# Fitting a helical minibinder to a PadR-like regulator

The starting design is a 64-residue, three-helix minibinder that lies against a PadR-like family transcriptional regulator from Eubacteriales.

Target sequence: MKGSFFCVDNYIGLRYNNITDSDISDGDLAVEVFILPESSERGALTEAVFYILLSLYTPMHGYGIMQNVSRLSGGRVNLGAGTLYGALNTLLEKSWIHALQTDKDSRKKEYVITPLGQTAAQAEMERLKELLENARQIIGGQLQ

Starting design: SEVEARARAFFADPARERDLDLEELVERFARQMREAGLGDDSSDEEIGNIGFEVFQERADEARQ

The two are predicted to dock like this:
């Protein structure tokens, strides 16, 4: 059962992505390197996409996502149905979220973040942390 | 359920497509149900989920 599925061996790495627990679980380099390059090449997430991902740390229906994003953003981000539809499809295509099986009679489709989507959200959080820290140093006027 | 069937018909009405503010549509539907004497067995969230699902179904069909 193997096949490069445990980690994205898409580059070369056999370092961290050992499928088995591995005697060389030394992902000392592979873990951070694979995560960093992937996150860096993706660029920033929009505020809407980021809040959608964050909302889906708990399974949630589409309408609930719209409401949660508005609340998290303090009313600045109000998703229309079309925008949410497109974003959900994009996140599904990236495998960052997964649609949960629902009772067909209810037709209540829930979504939930995947491990890959969590990695993307964590990378965005780290990017924002760096931006904030740099801004605090400049705006704080320590060189004024 | 009857409320669910009415909600689906409400959100599928072509006139609703020009009004993509689901919160407003949910409030309007809820008001119509109260005026018709149908109880509020469904929450605004449940109604909103139906509305988004109807929109999603129609959008998926248009993409196919």
């Amino acid at each position: 059962m193997k096949g490069s599925f445990f980690c994205v061996d898409n580059y070369i790495g056999l370092r961290y992505n050992n499928i088995t627990d591995s005697d060389i679980s030394d992902g000392d380099l592979a873990v951070e390197v694979f995560i960093l390059p992937e996150s860096s090449e993706r660029g920033a997430l929009t505020e809407a996409v980021f809040y959608i991902l964050l909302s889906l740390y708990t399974p949630m229906h589409g309408y609930g996502i719209m409401q949660n994003v508005s609340r998290l953003s303090g009313g600045r981000v109000n998703l229309g149905a079309g925008t949410l539809y497109g974003a959900l499809n994009t996140l599904l295509e990236k495998s960052w979220i997964h649609a949960l099986q629902t009772d067909k009679d209810s037709r209540k489709k829930e979504y939930v973040i995947t491990p890959l989507g969590q990695t993307a959200a964590q990378a965005e959080m780290e990017r924002l942390k760096e931006l904030l820290e740099n801004a605090r140093q400049i705006i704080g006027g320590q060189l004024q | 359920s009857e409320v669910e069937a009415r909600a689906r018909a409400f959100f599928a009405d072509p006139a609703r497509e020009r009004d993509l503010d689901l919160e407003e549509l949910v409030e309007r539907f809820a008001r119509q149900m109260r005026e018709a004497g149908l109880g509020d067995d469904s929450s605004d969230e449940e109604i909103g989920n139906i509305g988004f699902e109807v929109f999603q179904e129609r959008a998926d069909e248009a993409r196919q």

All structures and binding effects here come from computed models of the complex, not from measurements.

The binder's helix 3 supplies most of the contact. Its F52 sits among target G62, A81, L84, Y85 and L88, while its F55, Q56, A59, D60 and R63 gather around target Y85. From helix 2, L22 and V26 lean on target Y63. Each mutant is made from, and compared with, the working design, meaning the best binder so far.

## Helix 3 and its neighbours

Problem: Binder F52 nestles between target helices, and E46 has no lasting contact. What do E46R and F52K do?

Solution: The mutant scores far below the working design, and the model cannot place it reliably. Burying a charged lysine in a largely nonpolar site is a likely cost, though E46R may contribute.

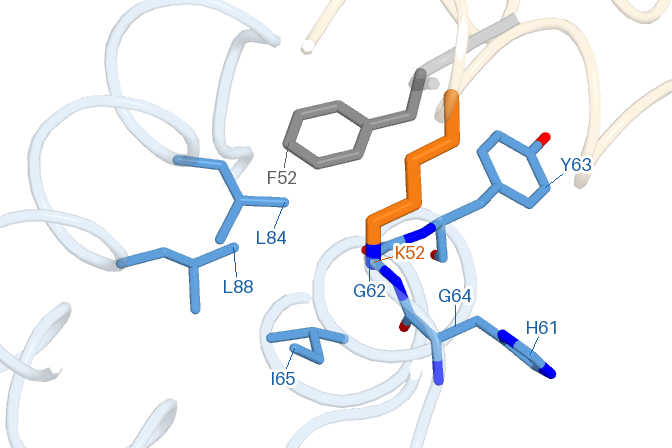
F52K, overlaid on the working design's pose near target H61, G62, Y63, L84 and L88, with the old side chain gray, the new one orange and target residues blue. Dashes in these pictures mark polar contacts in a single prediction; the description keeps to bonds found in a majority of the models.

Problem: Binder E45 grazes target Y63 and G64, F52 occupies the site by L88, and E53 hydrogen-bonds to the target's K109 backbone. How do E45H, F52W and E53K fare?

Solution: They are predicted to destabilize the complex greatly. No dependable arrangement emerges. Tryptophan may be too bulky, but the charge changes cloud that reading.

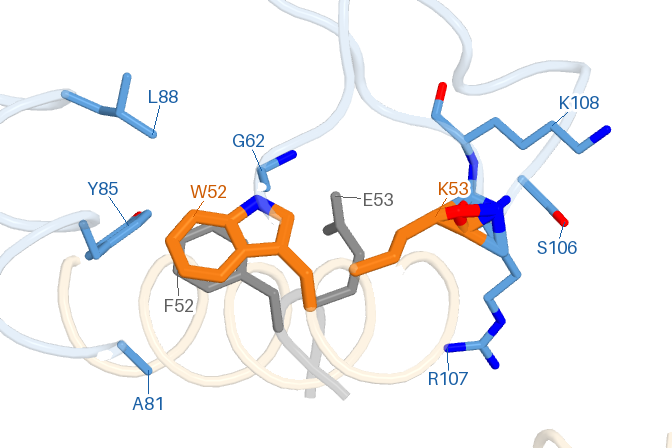
F52W and E53K beside target G62, A81, Y85, L88 and R107.

Problem: Binder L20 brushes target A81, E23 skims target Y63 and Q67, and R63 hydrogen-bonds to target Y85. What follows from L20K, E23Y and R63N?

Solution: Binding is predicted to be much weaker, with the binder's position uncertain. Asparagine may be too short to reach Y85, although no single mutation can be blamed.

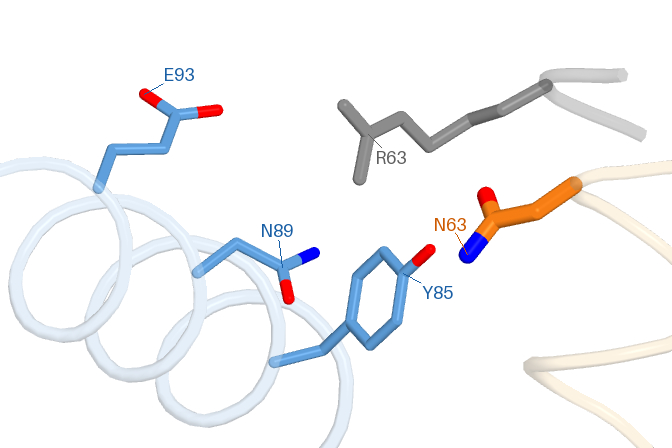
R63N, overlaid on the working design's pose near target Y85, N89 and E93.

Problem: Binder G48 only just meets target Y63. What does G48L change?

Solution: It is predicted to stabilize the complex and joins the working design. L48 rests against Y63. Binder F10 gains contact with target M66 and A81, and P14 with A81, while binder L22 leaves Y63 and M66, and R8 leaves the similarly charged target R107. Leucine probably fills a gap beside the aromatic ring, and it also suits a helix better than glycine.

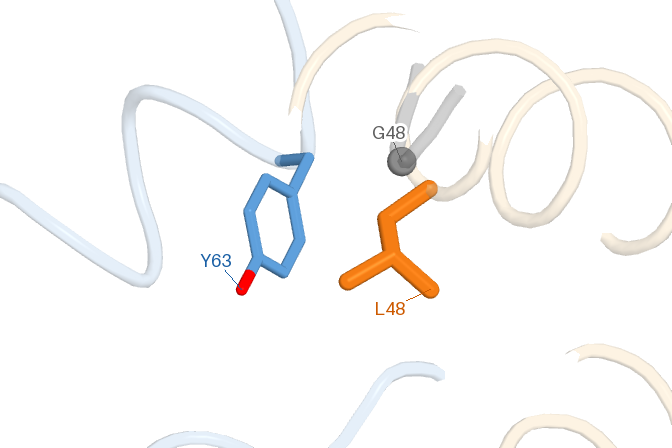
G48L beside target Y63.

Problem: Binder Q32 has no regular partner, while Q56 lies on target Y85 and hydrogen-bonds to target Y111. What about Q32E with Q56A?

Solution: The pair is predicted to be very harmful, leaving no trustworthy placement. Alanine cannot keep the hydrogen bond and glutamate adds negative charge, but this mutant cannot show which change matters.

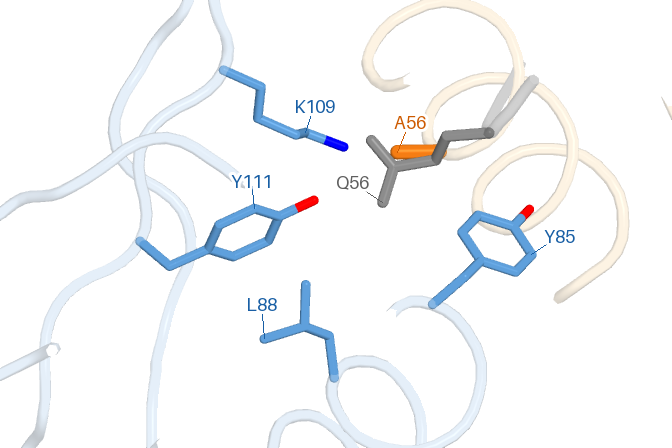
Q56A among target Y85, L88, K109 and Y111.

Problem: Binder M33, in helix 2, makes no sustained target contact. How does M33R fare?

Solution: It scores far below the working design and has no clear docking position. Target contacts do not explain this; the charge may disturb the binder's own packing.

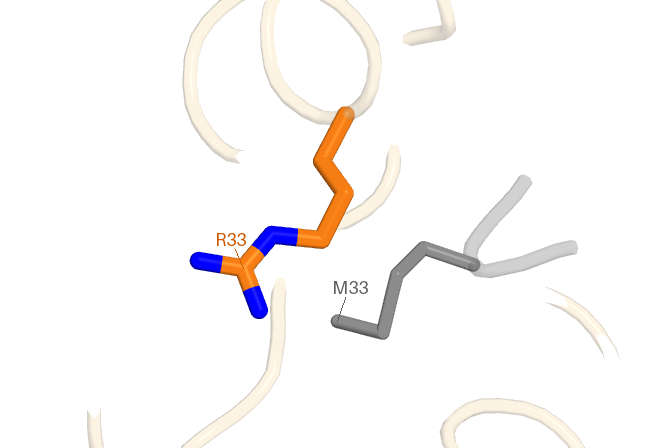
M33R, overlaid on the working design's pose, with no target residue close enough to draw.

Problem: Binder E17 grazes target G82, L48 covers target Y63, and R63 hydrogen-bonds to target Y85. What do E17Y, L48G and R63Y bring?

Solution: The mutant is predicted to bind much more weakly. The binder shifts, its F10 and P14 lose their contacts, and neither new tyrosine finds a firm partner. Removing the leucine probably contributes, since it reverses a mutation that helps on its own.

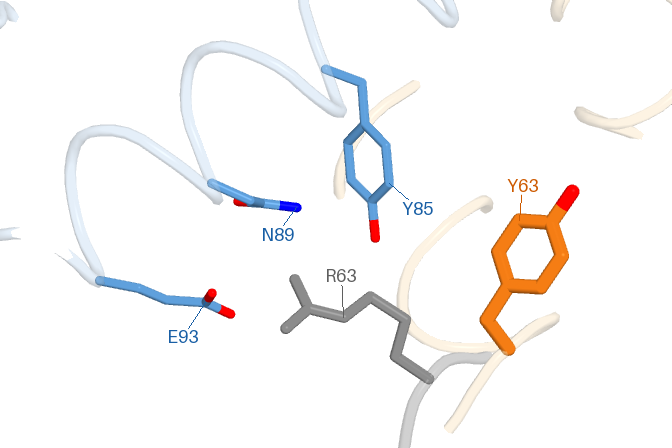
R63Y with target Y85, N89 and E93.

Problem: Binder F52 now also touches target M66, and Q56 spans target Y85 and Y111. What happens with F52W and Q56M?

Solution: A large destabilization is predicted, and the model settles on no reliable complex. Both mutants carrying W52 behave this way, suggesting a site too tight for tryptophan, though neither isolates it.

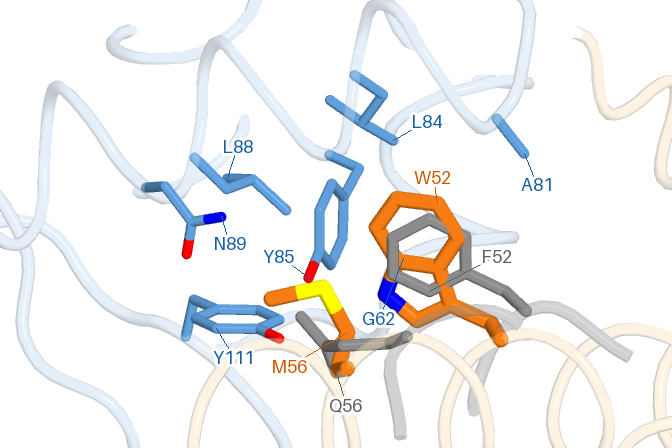
F52W and Q56M among target G62, A81, L84, Y85, L88 and Y111.

## The flanking helices and the rim

Problem: Binder R18 hydrogen-bonds to the target's G82 backbone and touches Y85, Q32 lacks a steady partner, and Q56 contacts target Y85 and Y111. How do R18Y, Q32R and Q56A fare?

Solution: The mutant is predicted to bind more tightly, and all three are carried forward. Y18 keeps the backbone bond and lies against both G82 and Y85. R32 contacts target R107 despite their like charges, and A56 still touches Y85 but gives up the Y111 bond. A flat ring may suit the surface that glycine leaves open, though the credit cannot be divided. Q56A is evidently tolerable in this company, which casts suspicion on Q32E in the earlier pair.

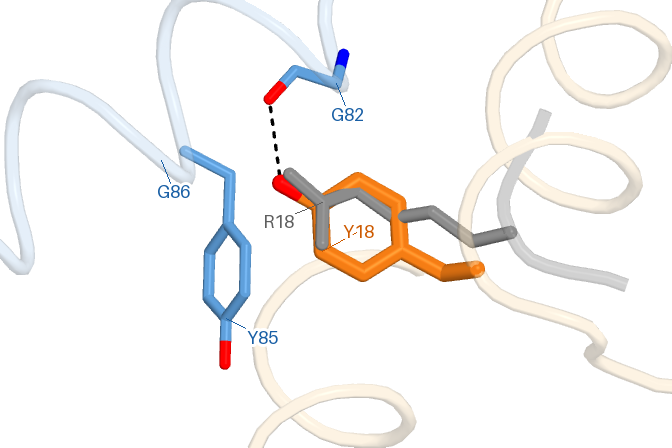
R18Y beside target G82, Y85 and G86.

Problem: Binder D44 has no consistent contact with the target. What does D44E do?

Solution: It is predicted to be harmless, scoring about level, and is not kept. The longer side chain just reaches target Y63, probably too lightly to matter.

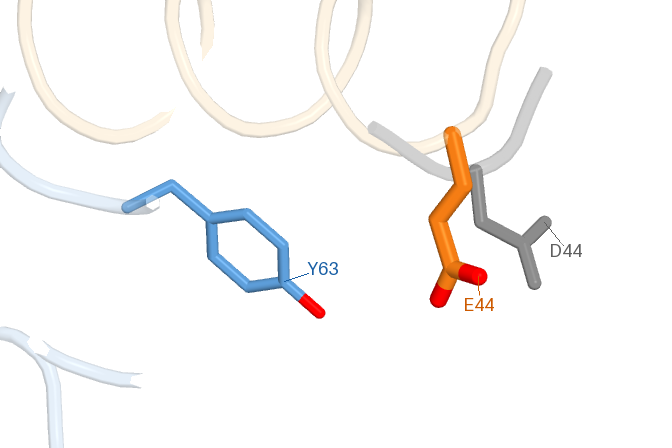
D44E near target Y63.

Problem: Neither binder R6 in helix 1 nor G39 in a loop steadily touches the target. What comes of R6K and G39D?

Solution: The pair is predicted to be helpful, and both enter the working design. Neither new residue engages the target, so contacts leave the gain unexplained.

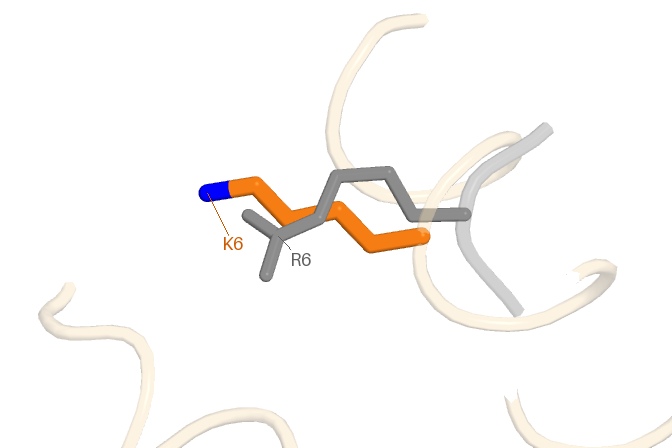
R6K, with no target residue close enough to draw.

## Around target G82 and Y63

Problem: Binder F55 lies across target A81, G82 and Y85. How does F55L fare?

Solution: Much weaker binding is predicted, with no convincing placement. Because leucine is also hydrophobic, this lone mutation suggests that the patch needs the breadth and flatness of a ring.

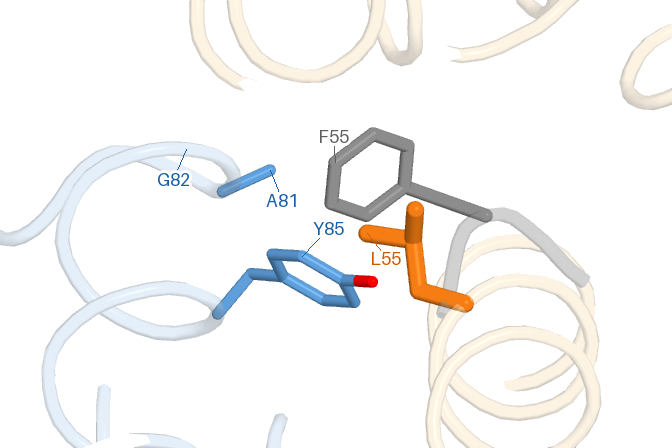
F55L beside target A81, G82 and Y85.

Problem: Binder Y18 covers target G82 and Y85, R32 meets target R107, and E45 brushes target Y63 and Q67. What follows from Y18Q, R32L and E45D?

Solution: This mutant scores far below the working design, and its position is unresolved. Loss of the tyrosine ring is one plausible cause among the three.

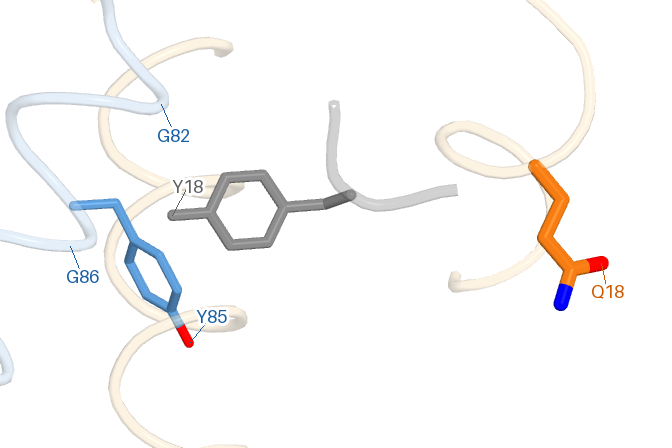
Y18Q, overlaid on the working design's pose near target G82, Y85 and G86.

Problem: Binder Y18 hydrogen-bonds to target G82, L48 rests on target Y63, and E53 skims target R107 and K109. What do Y18F, L48P and E53Y do?

Solution: They are predicted to destabilize the complex strongly. Y53 gains contact with target S106, R107 and K109, and P48 still touches Y63, but F18 loses the hydrogen bond. The missing hydroxyl and proline's strain on helix 3 could both contribute.

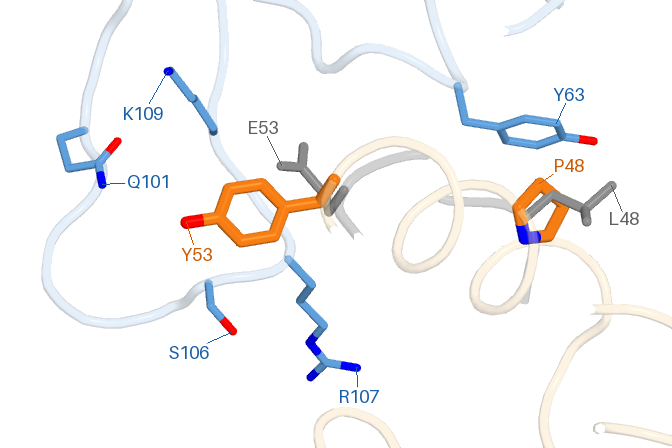
E53Y and L48P with target Y63, S106, R107 and K109.

Problem: Binder S42 has no settled contact, L48 meets target Y63, and E53 lightly touches target R107 and K109. What about S42E, L48G and E53A?

Solution: The combination is predicted to be very harmful. A53 reaches R107, but the binder shifts and its F10 and P14 again lose their hold. The recurrence with G48 suggests that leucine helps seat helix 1 as well.

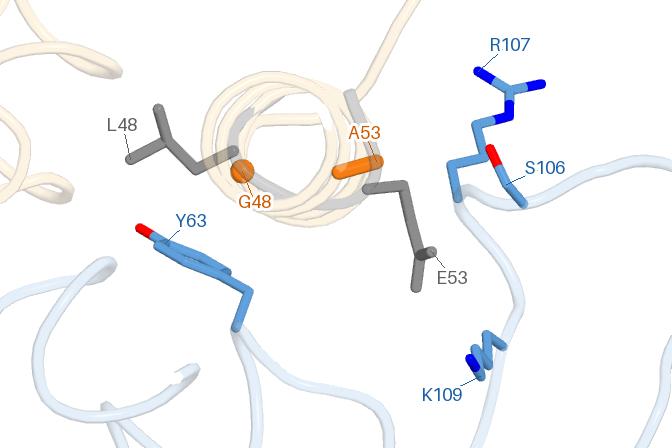
E53A and L48G with target Y63, S106, R107 and K109.

## Along target Y85

Problem: Binder D60 lies against target Y85 and hydrogen-bonds to it through both backbone and side chain. What does D60N change?

Solution: Predicted binding is essentially unchanged, and D60 stays. Asparagine preserves these contacts, suggesting that shape and hydrogen bonding matter more here than charge.

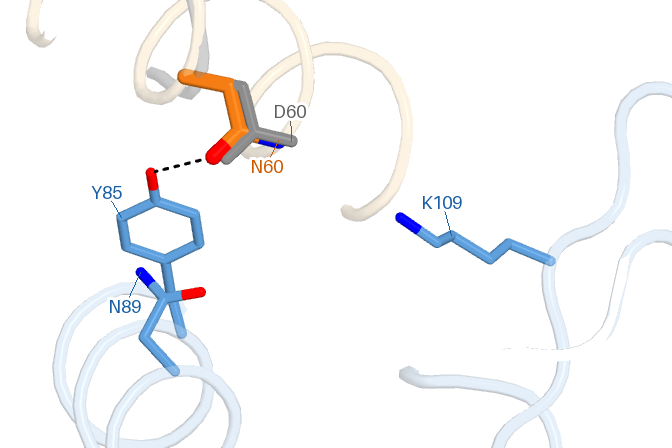
D60N near target Y85, N89 and K109.

Problem: Binder A56 sits against target Y85. How does A56K fare?

Solution: It scores below the working design. Lysine keeps the Y85 contact but brings its positive charge near target K109, so repulsion is the likely cost.

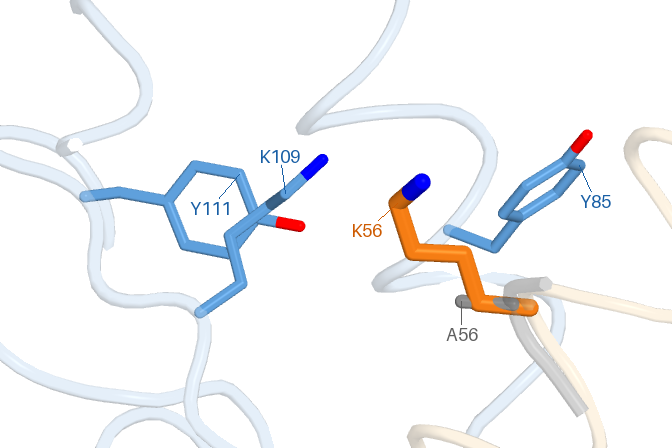
A56K among target Y85, K109 and Y111.

Problem: Binder E17 grazes target G82 and T83, E45 grazes target Y63 and Q67, and D60 hydrogen-bonds to target Y85. What do E17Y, E45D and D60F bring?

Solution: The mutant is predicted to bind far more weakly. Y17 has no lasting contact, while D45 lies on Y63. F60 keeps the backbone bond to Y85, but its side chain rests on target N89 instead. Losing the side-chain bond may explain part of the drop.

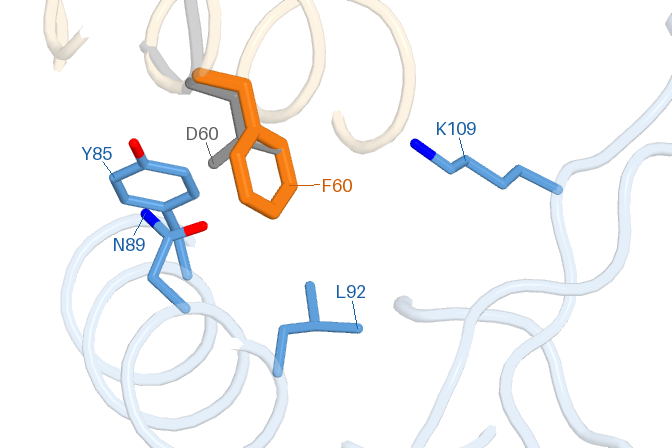
D60F near target Y85, N89, L92 and K109, with the old binder overlaid on the new pose.

Problem: Binder Y18 covers target G82, F52 fills the site by target L84 and L88, and D60 holds target Y85. What happens with Y18R, F52L and D60L?

Solution: The mutant scores far below the working design and cannot be placed with confidence. Earlier designs dock with R18, so suspicion falls more on the leucines, which remove a ring and a polar side chain.

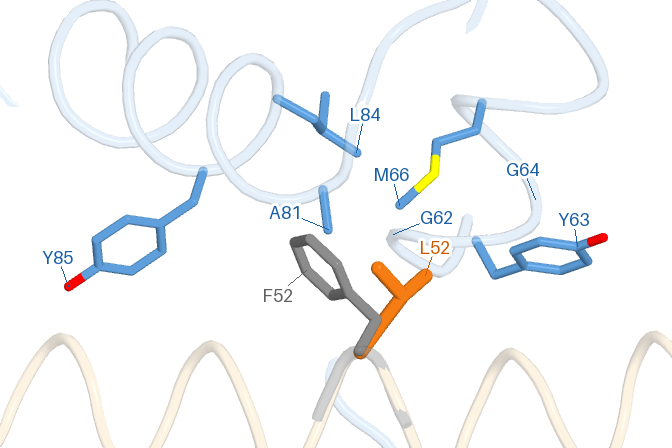
F52L, overlaid on the working design's pose near target G62, M66, A81, L84 and Y85.

## The whole interface

The best design carries R6K, R18Y, Q32R, G39D, G48L and Q56A. It scores far above the starting design, and its interface is predicted with confidence.

Final design: SEVEAKARAFFADPAREYDLDLEELVERFARRMREAGLDDDSSDEEILNIGFEVFAERADEARQ

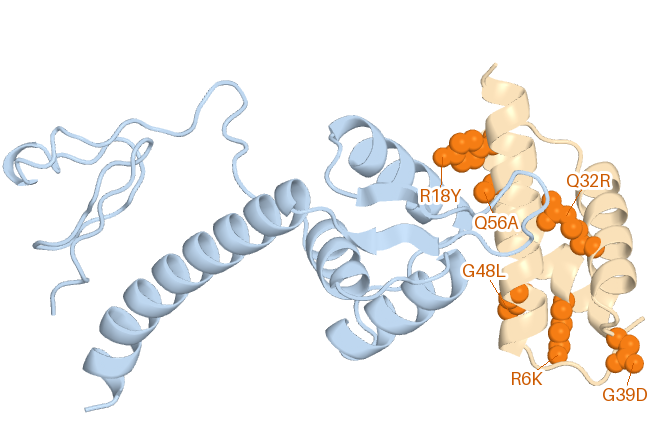
The final complex, with the target pale blue, the binder pale orange and side chains that differ from the start as orange spheres.

The predictions favor an aromatic centre. Binder F52 fills the site lined by target G62, M66, A81, L84, Y85 and L88, and F55 covers target A81, G82 and Y85. The case for F55 is direct, whereas every replacement of F52 comes with other mutations. Leucine at binder position 48 covers target Y63 and appears to bring binder F10 and P14 onto the target. Tyrosine at position 18 offers both a ring and a hydrogen bond to the target's G82 backbone, although it is never tested alone.

Beside target Y85, the models accept a small alanine at binder position 56 and a short hydrogen-bonding residue, aspartate or asparagine, at 60. At the rim, the final model has salt bridges from binder E35 to target R107 and from binder R63 to target E93.

The predictions argue against trading away either central phenylalanine, placing glycine or proline at 48, putting lysine at 56 near target K109, or replacing M33 with arginine. New contacts at the edge do not appear to make up for losses at the centre.